# Fitting a helical minibinder to a DUF1642 protein

A tryptophan sits on a short helix of our target, a DUF1642 domain-containing protein from Lacticaseibacillus. Together with its helical neighbours and the nearby loops, it forms the site for a 67-residue minibinder. Every structure and outcome here is a computed prediction, with no experimental test behind it.

Target sequence: MSEEKIYLIKNDHGEYLTVERTAPWWNSPVGTAVRNIDVALAWAEKYGGHIVTFVEEPKKVVLTKEQAEIVEGAHDFEFPASYISRCNEDEELLMNAYVNGYTLEKEKKYNVKVPKKWSGDDKHYWTKEQDGTLTWAHLINNDCMTPYQQFTLTEIEHYSLQDCERVEIKQEDEK

Starting binder: SNSLIEDIAQFQSIIDRLRREIIEVQREIDNAGEPSPYLLSQLSAYRERLEDVMAMKELAKKLLAAQ

At the outset, the binder's first helix runs along the target loop from Ala33 to Asn36 and reaches target Val19 and Glu20. Its second helix covers target Ala42, Trp43, Lys46 and Tyr47. Each step mutates the best binder so far, the incumbent, and is judged against it.

## 1. Ser3Asn/Phe11Ser/Ala60Met

Predicted binding is much weaker, and the starting design remains the incumbent. The variant has no reliable placement, so we can only ask what it gives up. Binder Ser3 hydrogen-bonds to target Asn36, Phe11 rests against target Val34, Val39 and Trp43, and Ala60 grazes target Val39. A small polar serine seems a poor match for that hydrophobic patch, but any of the mutations could be responsible.

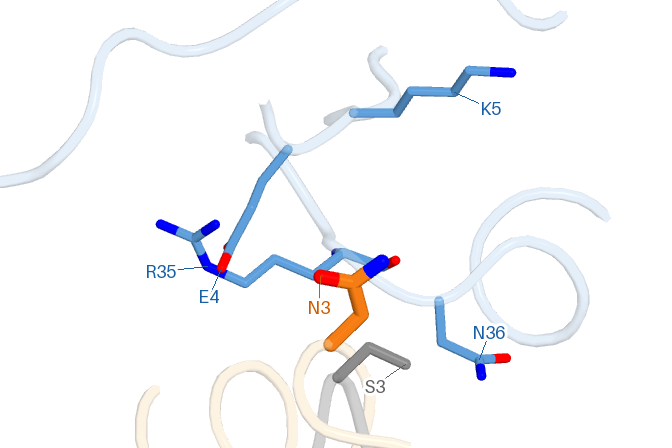
Ser3Asn, overlaid on the earlier design's pose near target Glu4, Lys5, Arg35 and Asn36, with the old side chain gray, the new one orange and target residues blue. Dashes in these pictures mark polar contacts in a single prediction; some don't hold up in repeat predictions, and the text doesn't count them.

## 2. Ile14Phe

Predicted binding is essentially unchanged, so the incumbent stays. Isoleucine, on the first helix, lies against target Val19 and Glu20. Phenylalanine keeps those contacts and also reaches target Thr32. There appears to be room for a larger hydrophobic group, but no reward for supplying one.

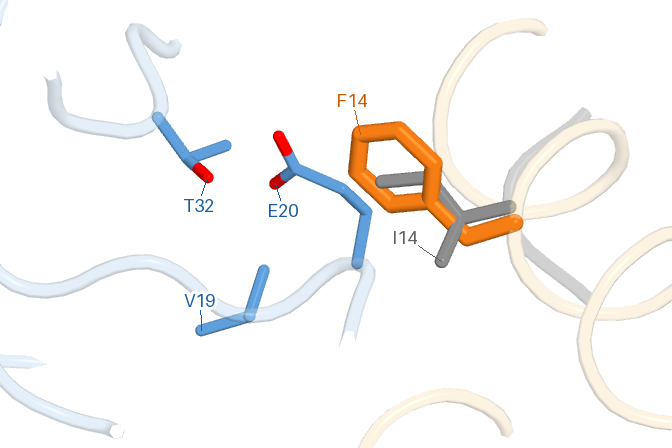
Ile14Phe beside target Val19, Glu20 and Thr32.

## 3. Ser3Gly

This mutation is predicted to strengthen binding, and it gives us a new incumbent. Serine, near the binder's N-terminus, touches target Arg35 and hydrogen-bonds to target Asn36, whereas glycine only brushes Arg35. Binder Glu6 also loses its salt bridge to Arg35, but a backbone hydrogen bond appears between binder Asn2 and target Asn36. Perhaps glycine's flexibility lets the end of the helix settle more comfortably against the loop.

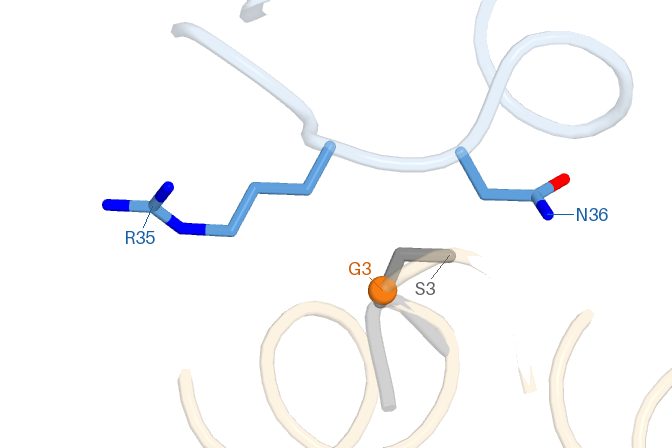
Ser3Gly beside target Arg35 and Asn36.

## 4. Leu18Ile/Arg49Val/Ala60Ser

Here predicted binding is far weaker, and we keep the incumbent. No dependable pose emerges. Binder Leu18 and Ala60 have only glancing contacts, with target Glu20 and Val39 respectively. Arg49, on the second helix, does more: it lies against target Val19 and Trp25 and hydrogen-bonds to target Tyr47. Valine has neither that reach nor a polar tip, which makes it the natural suspect, though it is not tested alone.

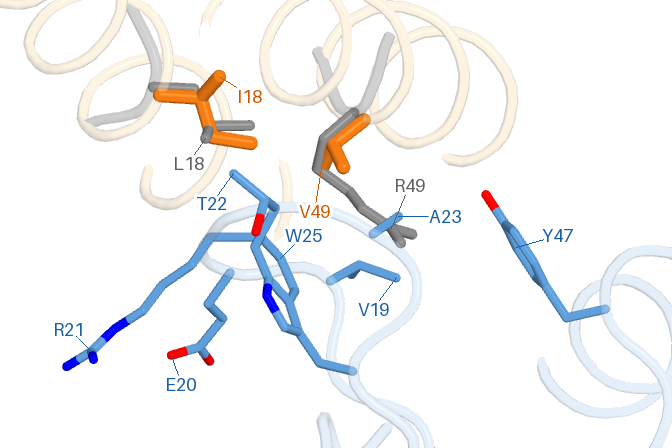
Arg49Val and Leu18Ile with target Val19, Glu20, Arg21, Thr22, Ala23, Trp25 and Tyr47.

## 5. Glu6Trp/Ala45Gly/Leu63Phe

Predicted binding is stronger, and all three mutations carry forward. Tryptophan lies against target Arg35, as glutamate did, but offers a broad aromatic face of the kind that suits arginine. Near the end of the second helix, phenylalanine turns leucine's light touch into firm contact with target Asp38 and Val39.

Glycine at 45 draws back from target Thr22, while binder Gln42, Tyr46 and Arg49 gain contacts with target Thr22, Arg21 and Pro24 respectively. Removing a methyl group may let that loop come closer. The hydrogen bond from binder Asn2 is lost, and we cannot divide the net gain among the mutations.

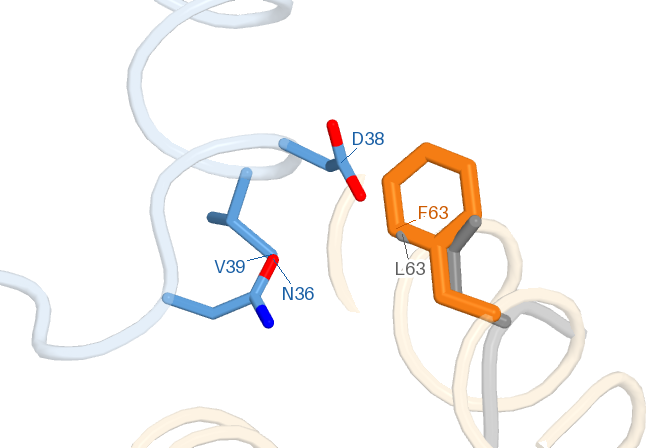
Leu63Phe beside target Asn36, Asp38 and Val39.

## 6. Glu21Lys

The charge reversal is predicted to weaken binding, and it is dropped. Neither side chain at this first-helix position makes a lasting contact with the target, yet binder Arg49 loses its hydrogen bond to target Tyr47. An indirect electrostatic effect is possible, but the local contacts do not explain the result.

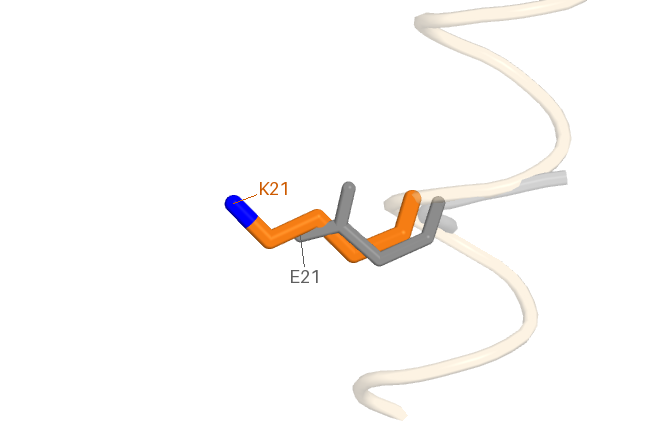
Glu21Lys, with no target residue close enough to be drawn.

## 7. Gly45Tyr/Phe63Ile

Predicted binding weakens sharply, leaving the incumbent in place. Isoleucine only skims target Asn36, Asp38 and Val39, where phenylalanine made solid contact with the latter two. Tyrosine does press against target Thr22, but binder Gln42 loses that residue, and binder Arg49 loses both its contact with target Arg21 and its hydrogen bond to the Thr22 backbone. Bulk at 45 may hold the loop away, although the missing ring at 63 could matter just as much.

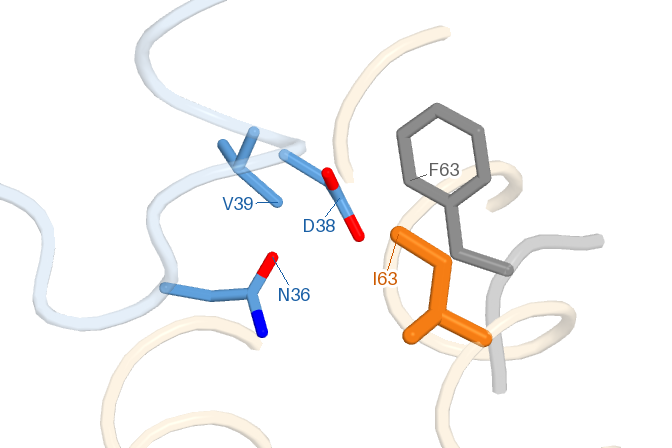
Phe63Ile beside target Asn36, Asp38 and Val39.

## 8. Phe11Trp/Leu18Gly/Leu59Ala

This combination is predicted to weaken binding greatly, and none of it is kept. The variant finds no convincing pose. Tryptophan may crowd the patch of target Val34, Val39 and Trp43 that phenylalanine occupies. Glycine removes the side chain lying against target Glu20 and could loosen the first helix, while alanine trims a leucine at the edge of target Ala42. These explanations cannot be separated.

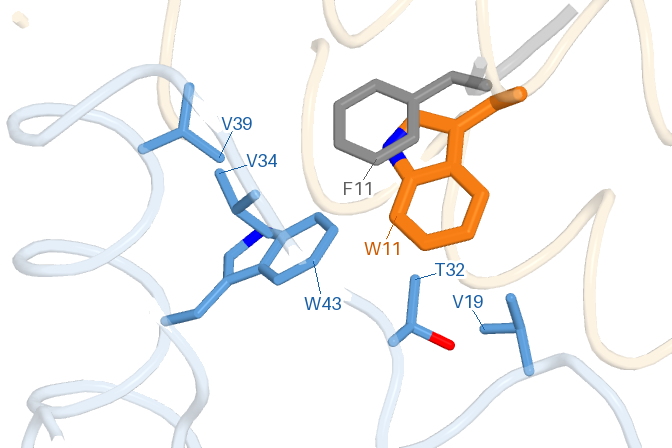
Phe11Trp among target Val19, Thr32, Val34, Val39 and Trp43.

## 9. Trp6Asp/Met56Val

Predicted binding is much weaker, and the incumbent holds. Aspartate forms a salt bridge with target Arg35, but gives up tryptophan's broad surface. Methionine, on the second helix, spans target Val39, Ala42 and Trp43, while the shorter valine reaches only Trp43. Binder Leu18, Gln42 and Tyr46 lose contacts too. The salt bridge, even with new backbone hydrogen bonds from binder Arg49, apparently cannot make up for the lost packing.

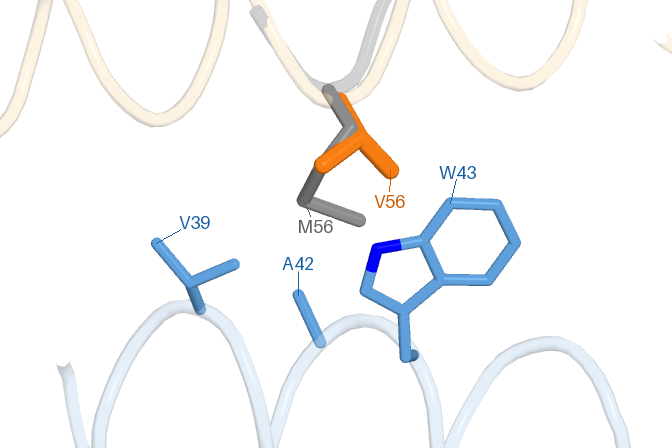
Met56Val beside target Val39, Ala42 and Trp43.

## 10. Gln10Asn/Phe11Leu

The pair is predicted to strengthen binding, and the variant becomes the incumbent. Both first-helix side chains get smaller. Asparagine loses glutamine's hydrogen bond to the backbone of target Ala33. Leucine leaves target Val34 and Val39 and only grazes Trp43. Binder Gln42 and Asp52 lose contacts with target Thr22 and Trp43 respectively, while binder Trp6 gains one with target Ala33.

Smaller side chains might let the helix seat better, but the contacts alone do not account for the improvement, and neither mutation can claim it separately.

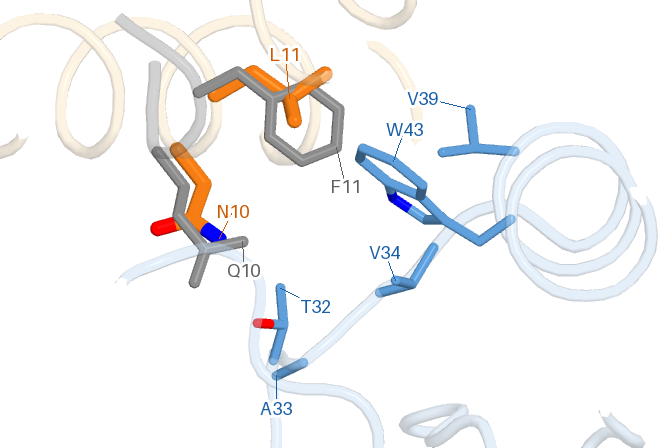
Phe11Leu and Gln10Asn with target Thr32, Ala33, Val34, Val39 and Trp43.

## 11. Ile14Arg/Gln42Asn

We get far weaker predicted binding, so both mutations are discarded. Arginine makes a salt bridge with target Glu20 and touches target Thr32, but abandons target Val19. Asparagine sits more closely against target Thr22 than glutamine did. Since phenylalanine at 14 kept the Val19 contact and was tolerated, a reasonable inference is that this position needs hydrophobic character, though the mutation at 42 may contribute.

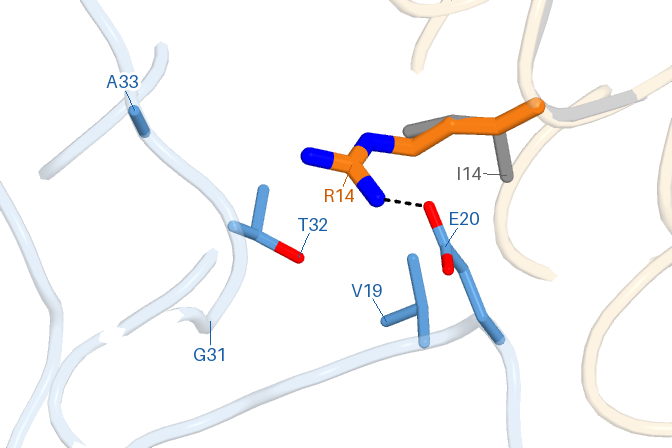
Ile14Arg with target Val19, Glu20, Gly31, Thr32 and Ala33.

## 12. Trp6Glu/Met56Phe

These mutations are predicted to weaken binding considerably, and the incumbent stands. Glutamate still touches target Arg35 but loses target Ala33. Phenylalanine keeps target Ala42 and Trp43, leaves Val39, and extends toward target Lys46 and Tyr47, the partners of binder Asp52. Binder Leu18 and Arg49 also lose target Glu20 and Pro24 respectively. A rigid ring may fit this spot less well than flexible methionine, but the loss of tryptophan clouds the comparison.

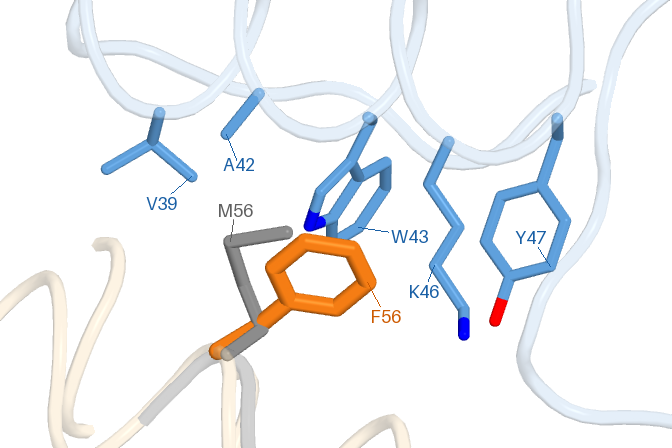
Met56Phe with target Val39, Ala42, Trp43, Lys46 and Tyr47.

## 13. Asp52Trp

On its own, this mutation makes predicted binding far weaker, and we keep aspartate. From the second helix, aspartate forms a salt bridge with target Lys46 and a hydrogen bond with target Tyr47. Tryptophan still bonds to Tyr47 and adds contacts with target Val19 and Trp25, but the salt bridge goes. Binder Arg49 also loses target Pro24 and its own bond to Tyr47. The ring probably disrupts a polar network that a small acid completes.

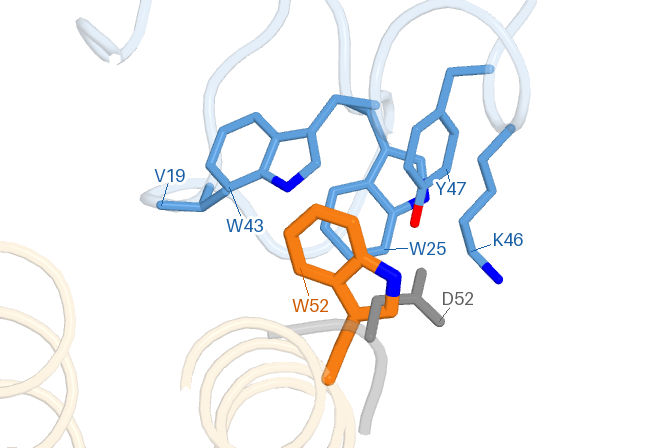
Asp52Trp with target Val19, Trp25, Trp43, Lys46 and Tyr47.

## 14. Asp7Glu

One extra methylene is predicted to weaken binding severely, so the incumbent stays. Aspartate, on the first helix, nestles against target Val34 and Arg35 and hydrogen-bonds to the backbone of Arg35 and Asn36. Glutamate keeps the Arg35 bond, loses the Asn36 bond and strays toward target Val39. Binder Trp6 also slips off target Ala33. The charge is the same, so length is the likely problem: backbone groups have little freedom to follow a displaced partner.

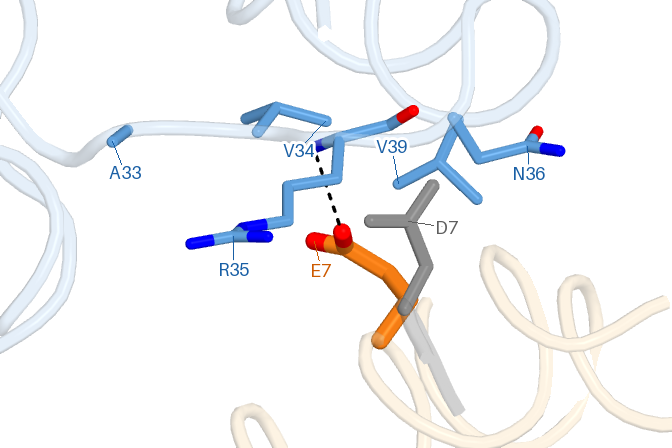
Asp7Glu with target Ala33, Val34, Arg35, Asn36 and Val39.

## 15. Arg49Gln/Ala60Glu

Predicted binding is much weaker, and neither mutation survives. The variant cannot be placed with confidence. In the incumbent, arginine runs along target Val19, Arg21 and Pro24 and hydrogen-bonds to target Tyr47 and the Thr22 backbone. Shorter, neutral glutamine is unlikely to do all that. However, glutamate at 60 would put a charge beside hydrophobic target Val39, and step 4 also changed both positions, so their effects remain entangled.

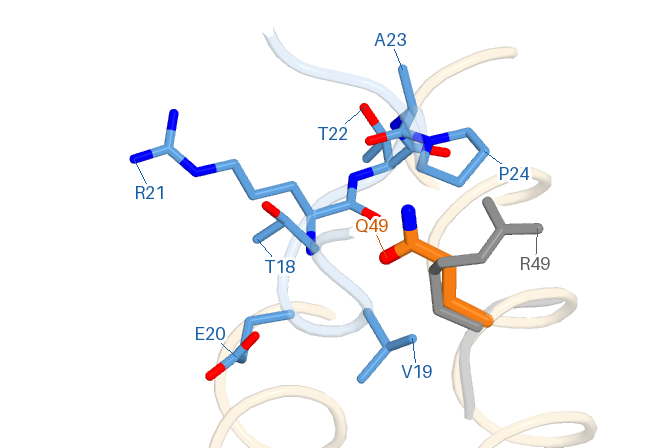
Arg49Gln, overlaid on the earlier design's pose beside the target stretch from Thr18 to Pro24.

## 16. Met56Phe/Lys57Met

The result is a large drop in predicted binding strength, and the incumbent is retained. Phenylalanine again trades target Val39 for Lys46 and Tyr47, and this time binder Arg49 loses its hydrogen bond to Tyr47. Binder Leu11 and Gln42 gain some contact, to no avail. Neither lysine nor methionine at 57 steadily touches the target, so together with step 12 this points toward the ring at 56 as the likelier cause.

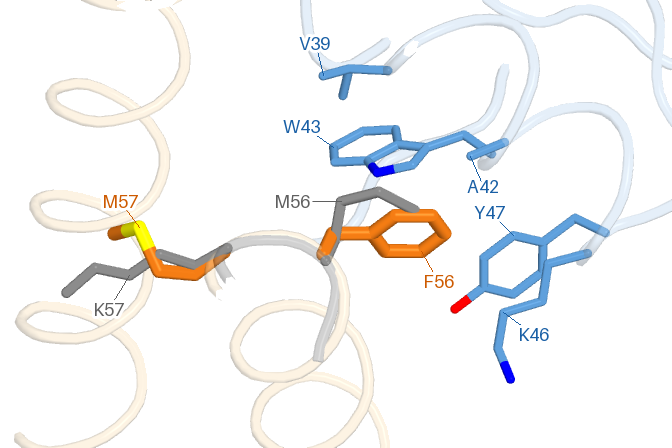
Met56Phe and Lys57Met with target Val39, Ala42, Trp43, Lys46 and Tyr47.

## 17. Asp7Ser

Serine is predicted to weaken binding drastically, and aspartate stays. With this mutation alone, the binder no longer has a trustworthy pose. A short, neutral hydroxyl presumably cannot replace the carboxylate that engages the backbone of target Arg35 and Asn36. Taken with step 14, this suggests that the loop needs an acid of just the right length.

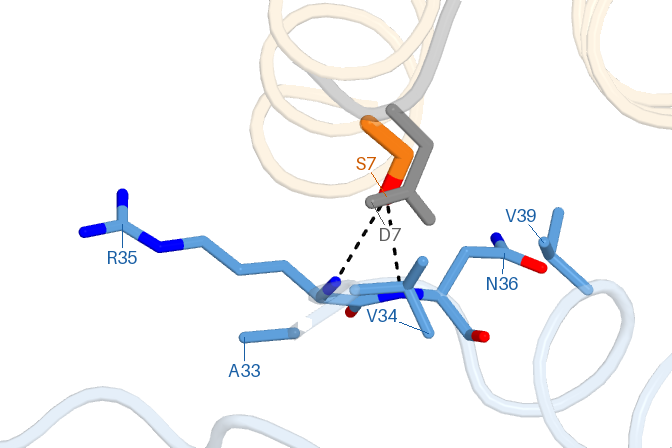
Asp7Ser with target Ala33, Val34, Arg35, Asn36 and Val39.

## 18. Leu59Asp

Predicted binding is far weaker, and the incumbent is unchanged. Leucine, on the second helix, only brushes target Ala42, and aspartate makes no persistent contact. Yet the interface shifts some distance away: binder Ile14, Leu18 and Arg49 lose target Val19, Glu20 and Pro24 respectively, although Arg49 and Leu11 pick up other contacts. Leucine may help hold the binder's helices in position, a job that a charged, poorly helix-forming residue would do badly.

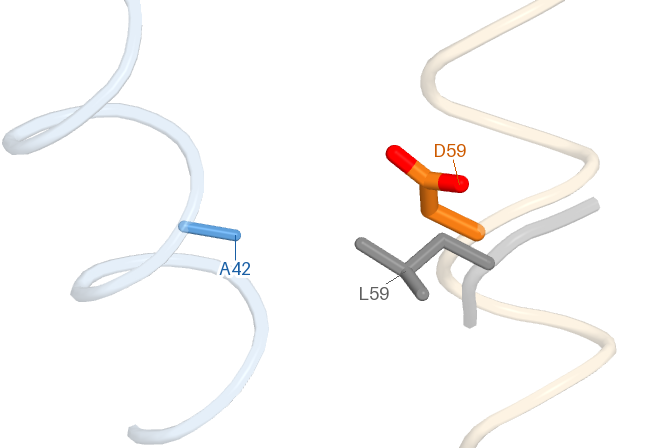
Leu59Asp beside target Ala42.

## The resulting design

The overall best design comes from step 10 and carries Ser3Gly/Glu6Trp/Gln10Asn/Phe11Leu/Ala45Gly/Leu63Phe. Its predicted binding is much stronger than that of the starting design, and its interface is modelled with confidence.

Final binder: SNGLIWDIANLQSIIDRLRREIIEVQREIDNAGEPSPYLLSQLSGYRERLEDVMAMKELAKKFLAAQ

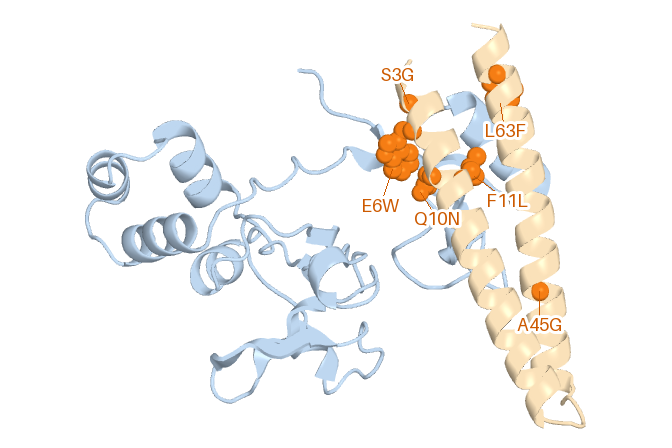
The whole final complex, with the target pale blue, the binder pale orange and the side chains that differ from the start as orange spheres.

## What this target wants from a binder

The predictions most clearly favor aspartate at binder positions 7 and 52. Asp7 engages the backbone of target Arg35 and Asn36, while Asp52 pairs with target Lys46 and Tyr47. Binder Arg49 appears to tie the target's Val19 to Pro24 loop to Tyr47, though it is never changed alone.

Around those polar anchors, the predictions favor a flexible methionine at binder position 56, across target Val39, Ala42 and Trp43, and a hydrophobic residue at 14, against target Val19. Glycine is favored at binder position 3. With support only from combined mutations, they also favor aromatic rings at 6 and 63, facing target Arg35 and Val39, along with glycine at 45 and the smaller Asn10 and Leu11.

They argue against lengthening or shortening Asp7, putting large rings at 52 or 56, and giving up packing for a new salt bridge. They also favor leaving binder Glu21 and Leu59 alone, since changing either weakens predicted binding even though they have little or no contact with the target.